# Design review: a minibinder for a Rhizobium/Agrobacterium transmembrane protein

The starting design is an 87-residue minibinder that sets three strands and their neighboring loops against a strand-rich surface of its target, a transmembrane protein from the Rhizobium/Agrobacterium group.

Target sequence, possibly a single domain: MRRVLLSLILCAQSASMSAASGLAIFHTASFGSSRSVSLGLAEGGPARDLAFDFDVVITLSEFDGSGIVLYRDGGRHEASVRCVSPAVVRINSANYTVDVSARPGTDWKHDLWAALCTSPAS

Starting design: MELFLNVRPNSRRSLREAEELVRERLPPDVARQVVSLLRKIVASAKRGDRASVDRYLYEIRRVLKKAGYTVLFFVPPDLSMIYIIIG

Structure prediction before any mutation:
Amino acid sequence: MRRVLLSLILCAQSASMSAASGLAIFHTASFGSSRSVSLGLAEGGPARDLAFDFDVVITLSEFDGSGIVLYRDGGRHEASVRCVSPAVVRINSANYTVDVSARPGTDWKHDLWAALCTSPAS
Amino acid sequence: MELFLNVRPNSRRSLREAEELVRERLPPDVARQVVSLLRKIVASAKRGDRASVDRYLYEIRRVLKKAGYTVLFFVPPDLSMIYIIIG
């Protein structure tokens, strides 16, 4: 009973954030018939730079054909997203214009933008 | 166009497959430069030389950016895997 209050607070907030690590998938690509790679949102919130709307952390996971995790990236890959035209993803100190007309699933930058900027349930 | 590469330094097949994808999907002069850099990355990773791996990855990003491609890297600390997303 030592940490009832701390456990409740941590579980309510940390479990939601931890459950989102690599599991809030916004983009998936397949390797042939038996492997897939997914990019997910591990963290996210309002951007610190006012030119952008969201700051996020992206993760990568690889799965075999049965859905077993073959690899889960443990690094931090920070990006910023501007939702309004011109839509932009900034990563590694470089800005990339988002093709807002791209077909879903064909461009990870588009899919990140769509997940953050066009989803009503975000 | 989007290209996913997964290179494991201790798998010759993974390097060969990545080279084939690069040659198939990228312009020939860009593909030659990227393949050369991938081979250097694998050699550096096999000897545990993280600084050289990072330097060659930076060169891949520079080559691809000049050719109009974006690039994103995922490399664990133990250098057991190199993931590159080009698009």

On the binder's strands, F4, L72, F74, Y83 and I85 cover a largely hydrophobic patch that includes target F31, V37, L39, L60 and W108. Binder E2 and T70 hydrogen-bond to target H27 and K109 respectively, and binder N6 and Y83 to target E62. Every structure and every verdict on binding here is computed, not measured.

## Round 1: F73Q and Y83F

F73Q with Y83F leaves predicted affinity about level. Binder position 73 only grazes target H77 either way. F83 gives up the hydrogen bond to target E62, but keeps its packing and adds target V37, suggesting that the hydroxyl is dispensable. The start remains the working design.

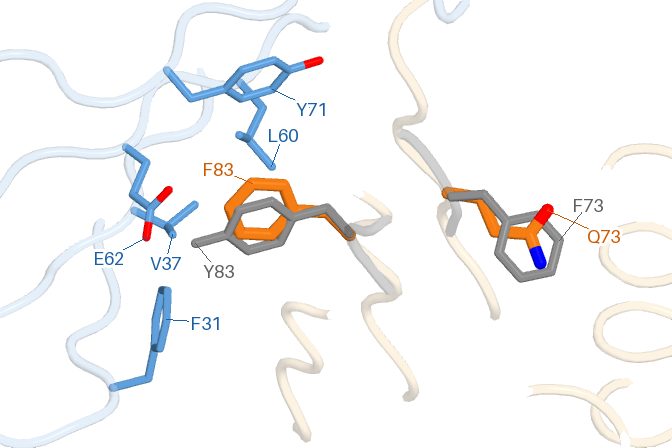
Y83F and F73Q with target F31, V37, L60, E62 and Y71; old side chains are gray, new ones orange and target residues blue. In every panel, a dashed line is a polar contact in that particular model; the text goes by what most predictions agree on, which may be fewer bonds.

## Round 2: M81R

Predicted affinity rises with M81R. Like methionine, this loop arginine lies against target Y71, but it also forms a salt bridge with target E62, the likely source of the gain. R81 joins the working design.

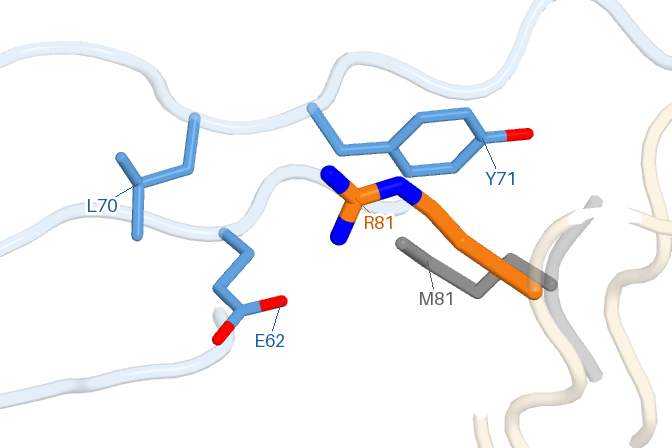
M81R beside target E62, L70 and Y71.

## Round 3: F73W

F73W is computed to be roughly neutral. The larger ring merely brushes target H77 and N92, and a new hydrogen bond from binder R61 to the target N92 backbone brings no evident benefit. The mutation is not kept.

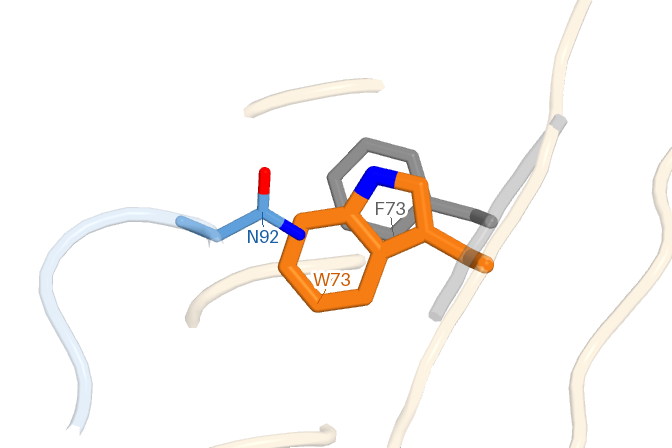
F73W near target N92.

## Round 4: F4I, N6Y and Y83F

Together, F4I, N6Y and Y83F hardly move predicted affinity. I4 keeps target A29 and F31 but loses H27 and V37. Y6 trades a hydrogen bond with target E62 for one with R35, and F83 also loses its bond to E62, while both rings reach target F31. Gains and losses may cancel, and the working design stands.

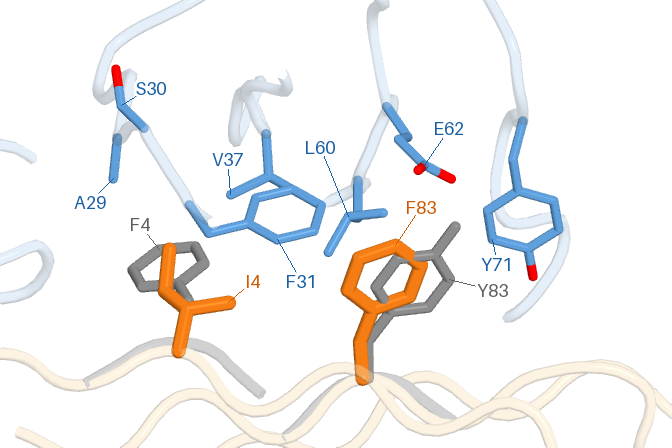
Y83F and F4I with target A29, F31, V37, L60, E62 and Y71.

## Round 5: F4W and T70F

With F4W and T70F, predicted affinity falls sharply. W4 reaches target L39 and L60 but leaves H27, while F70 exchanges the hydrogen bond to target K109 for packing against W108. Binder N6 also loses its bond to target E62. Excess bulk or lost polar contacts could be responsible, and both mutations are dropped.

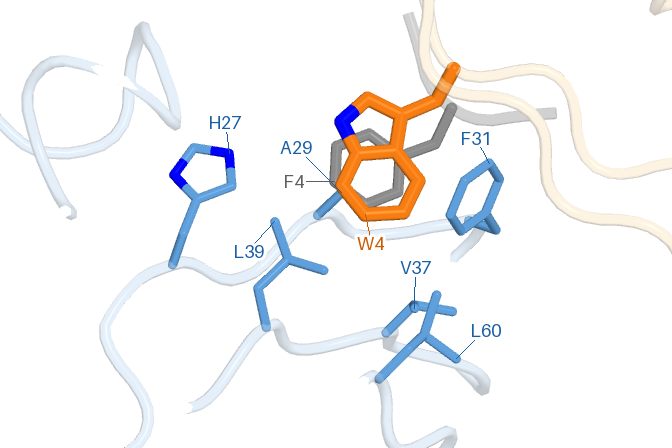
F4W among target H27, A29, F31, V37, L39 and L60.

## Round 6: L72V and F73H

The pair L72V and F73H is computed to be strongly unfavorable and is set aside. V72 still touches target I91 and W108, and H73 gains a backbone hydrogen bond to target N92, so the local contacts do not explain the drop. Elsewhere, binder F4 loses target H27 and binder I85 moves from target L39 to W108, hinting at altered seating.

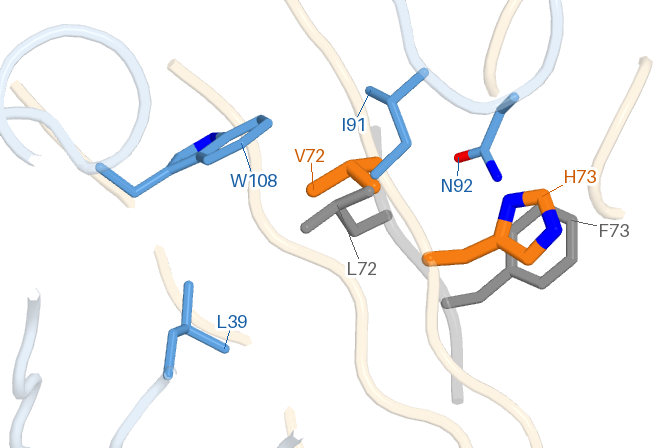
L72V and F73H with target L39, I91, N92 and W108.

## Round 7: F4Y, P76I and Y83R

Combining F4Y, P76I and Y83R makes predicted affinity fall steeply. Previously, F4 sat against the patch around target F31, and P76 and Y83 against target Y71. The variant cannot be placed reliably, so there are no new contacts to interpret, and nothing is kept.

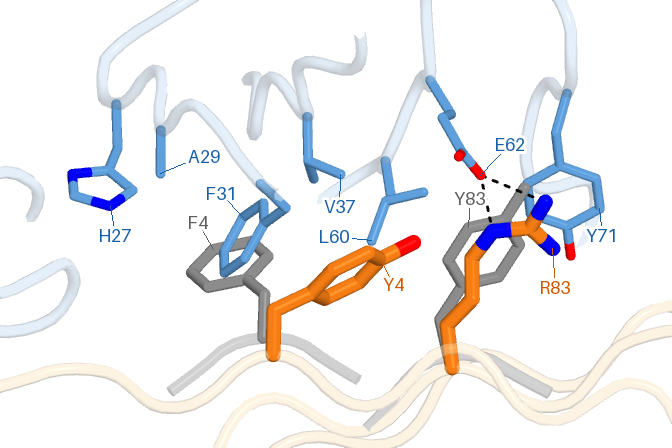
F4Y and Y83R with target H27, F31, V37, L60, E62 and Y71.

## Round 8: F4Y

F4Y alone is computed to be highly unfavorable. The ring still meets target A29, F31 and V37 and now hydrogen-bonds to H27, so the contacts show no obvious defect. Perhaps burying the hydroxyl costs more than that bond repays, which could also account for round 7. The binder keeps F4.

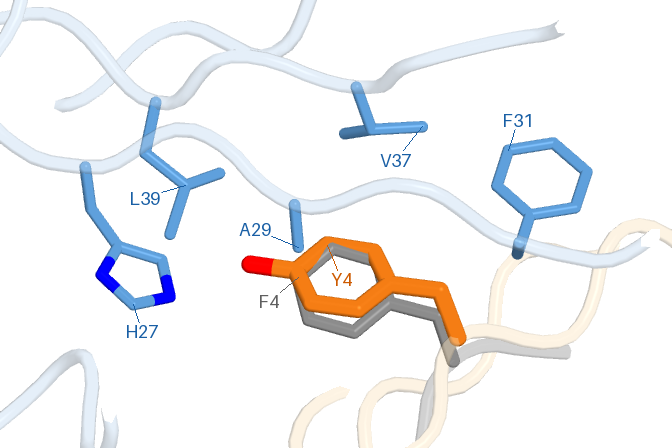
F4Y among target H27, A29, F31, V37 and L39.

## Round 9: Y69F

Predicted affinity holds steady with Y69F. This loop residue only skims target Y96, with or without its hydroxyl, and the working design is unchanged.

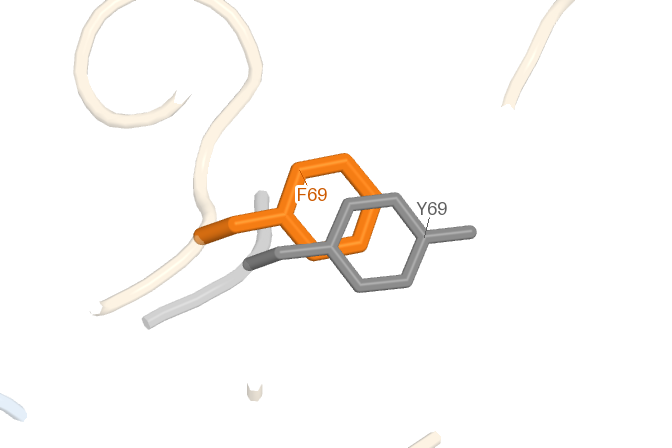
Y69F, with no target residue near enough to draw.

## Round 10: L72G and F74Y

L72G plus F74Y brings a large fall in predicted affinity, and no trustworthy model of the complex. Glycine removes the side chain that met target I91 and W108 and tends to destabilize strands. Tyrosine adds a polar group to a ring that lay against target L39 and L60. Either could hurt, and neither is retained.

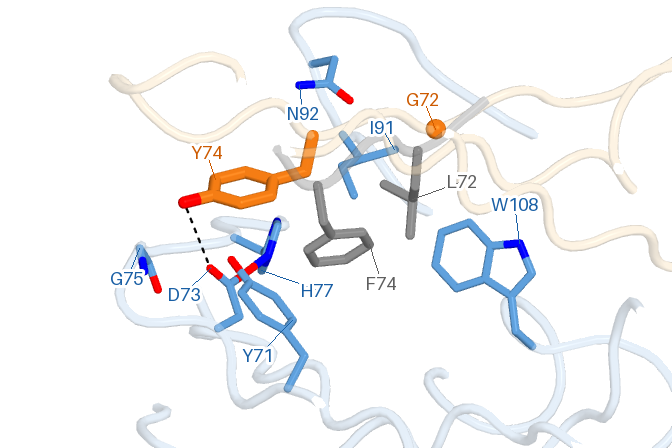
F74Y and L72G with target Y71, D73, H77, I91 and W108.

## Round 11: T70S and I85F

T70S plus I85F brings a large rise in predicted affinity. Serine preserves threonine's contacts with target Y96 and K109, including the hydrogen bond. On the third strand, where I85 touched only target L39, F85 also reaches H27, L60 and W108. Fuller coverage of this hydrophobic surface is a plausible cause, though neither mutation is tested alone.

Binder E2 also gains a backbone hydrogen bond with target T106, while binder N6 loses its bond to target E62 and binder L72 leaves target I91. Both mutations carry forward.

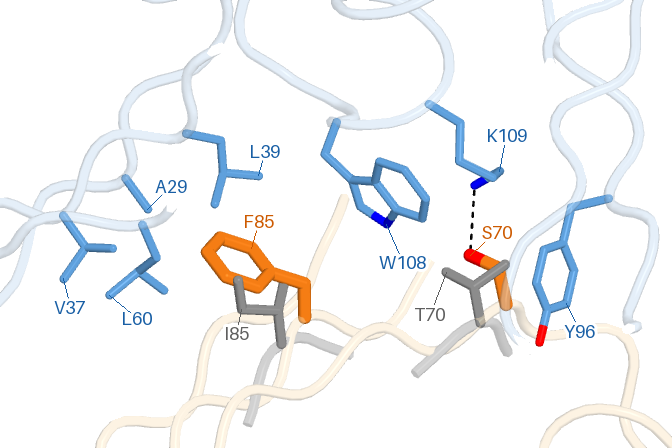
I85F and T70S with target L39, L60, Y96, W108 and K109.

## Round 12: K65Y, V71L and F73W

The set K65Y, V71L and F73W is computed to be favorable. All three positions previously made only glancing contact. Now Y65, on the third helix, rests against target A94 and Y96 and hydrogen-bonds to the N95 backbone. The backbone of binder L71 bonds to target Y96, and W73 lies against target N92, whose backbone gains a bond from binder R61. Since F73W alone is neutral in round 3, the gain may depend on its companions. All three enter the working design.

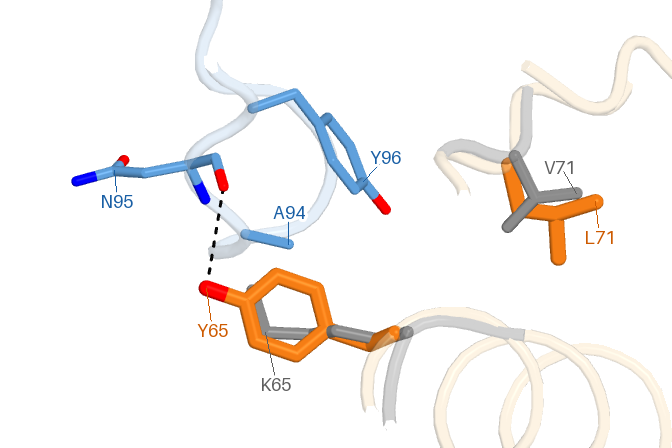
K65Y and V71L beside target A94, N95 and Y96.

## Round 13: L71V, P76S and Y83K

Predicted affinity falls heavily with L71V, P76S and Y83K. Binder V71 loses the backbone bond to target Y96, while S76 still touches target Y71. K83 forms a salt bridge with target E62 but no longer reaches target Y71. The charge pair apparently cannot offset the losses, and the set is discarded.

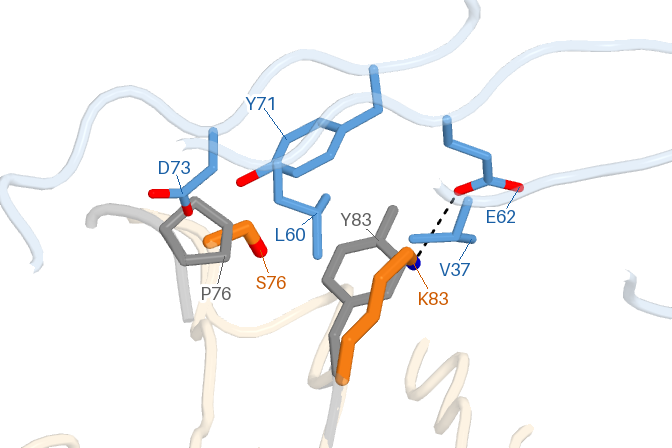
Y83K and P76S with target V37, L60, E62, Y71 and D73.

## Round 14: F74L

On its own, F74L is computed to be very unfavorable. Leucine retains target L39, L60 and H77 but misses I58 and D73, and binder Y65 loses contacts with target A94 and N95. This second-strand site seems to need the reach of a ring as well as hydrophobicity, so F74 stays.

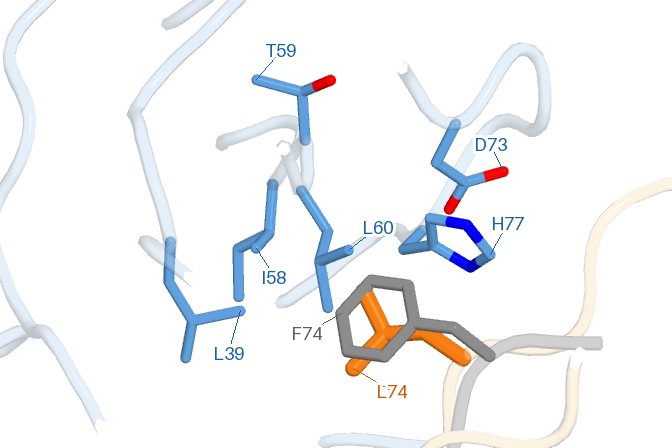
F74L among target L39, I58, T59, L60, D73 and H77.

## Round 15: L72R and R81H

Under L72R and R81H, predicted affinity falls a long way, and the binder's placement becomes uncertain. Judging from the earlier contacts, R72 brings charge to a hydrophobic site against target W108, and H81 probably forfeits the salt bridge to target E62. Neither is adopted.

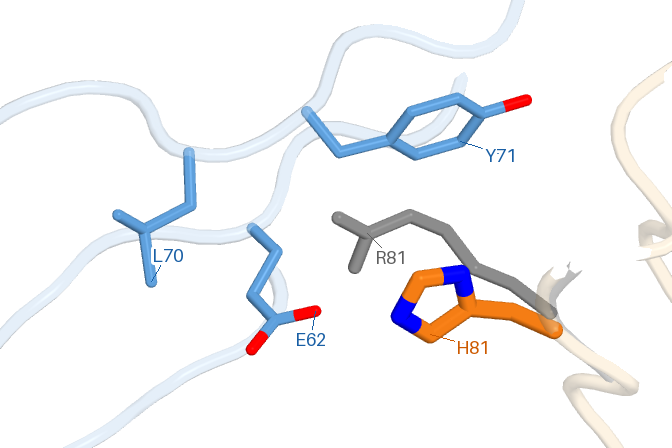
R81H laid onto the earlier design's pose, with target E62, L70 and Y71.

## Round 16: R61A and Y83N

R61A with Y83N is computed to be unfavorable. Alanine cannot supply arginine's hydrogen bond to the target N92 backbone. The short N83 keeps target Y71 but loses V37, L60 and the bond to E62. Either loss may contribute, and the working design retains R61 and Y83.

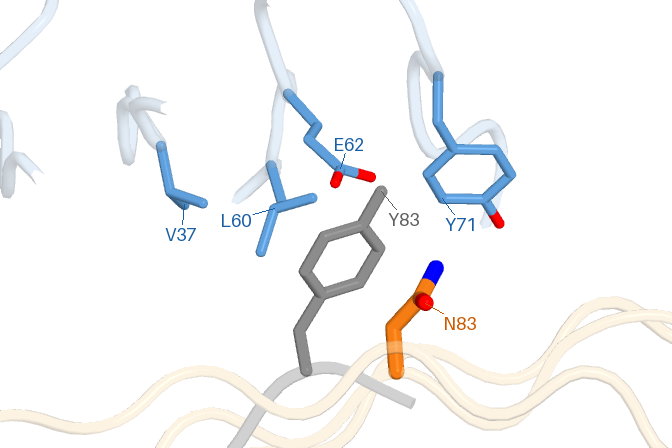
Y83N with target V37, L60, E62 and Y71.

## Round 17: N10G, R61Q and P76S

N10G, R61Q and P76S leave predicted affinity essentially unchanged. Binder loop position 10 has no lasting target contact in either form. Q61 keeps the bond to the target N92 backbone and adds one to Y96, while S76, like proline, meets target Y71. None is carried forward.

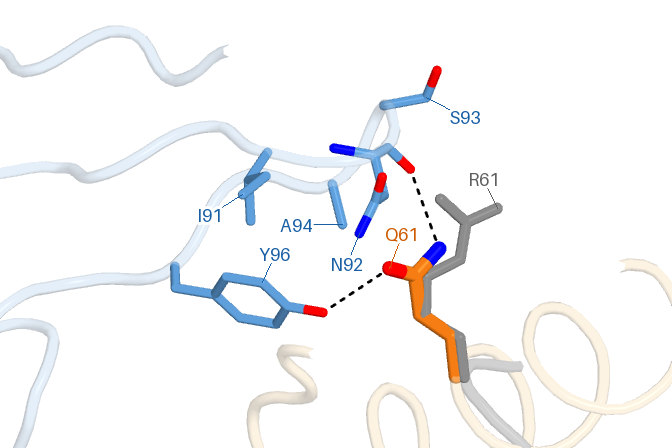
R61Q near target I91, N92, S93, A94 and Y96.

## The design with M81R, T70S, I85F, K65Y, V71L and F73W

The working design from round 12 is the best overall, with a confidently modelled interface and predicted affinity far above that of the start.

Final design: MELFLNVRPNSRRSLREAEELVRERLPPDVARQVVSLLRKIVASAKRGDRASVDRYLYEIRRVLYKAGYSLLWFVPPDLSRIYIFIG

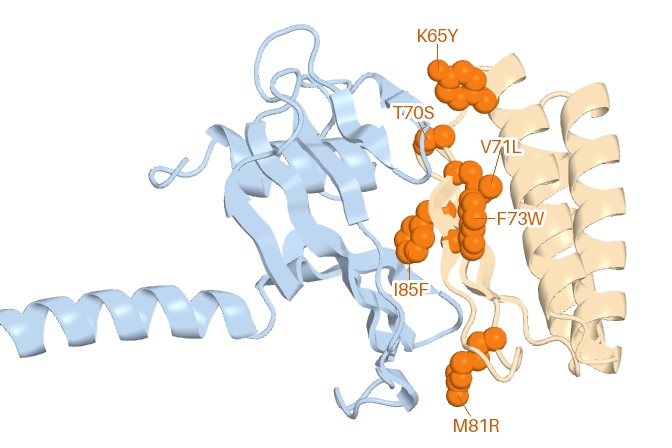
The final complex, with the target pale blue, the binder pale orange and side chains that differ from the start as orange spheres.

## What this target wants from a binder

The predictions favor a hydrophobic, aromatic sheet face: phenylalanine at binder positions 4, 74 and 85, and leucine at 72, covering target F31, V37, L39, L60 and W108. Position 83 does best with a ring, either tyrosine or phenylalanine.

Around that core, they favor binder R81 paired with target E62, and a small hydroxyl side chain at binder position 70 facing target K109. Binder Y65, L71 and W73 help as a group along target N92 to Y96. Binder positions 69 and 73 tolerate some variation, as do 61 and 76 in combination.

The clearest mutations to avoid are F4Y and F74L, each costly to predicted affinity by itself. Combined mutations also argue, less directly, against shrinking or charging position 72, removing the ring at 83, and enlarging positions 4 and 70 together.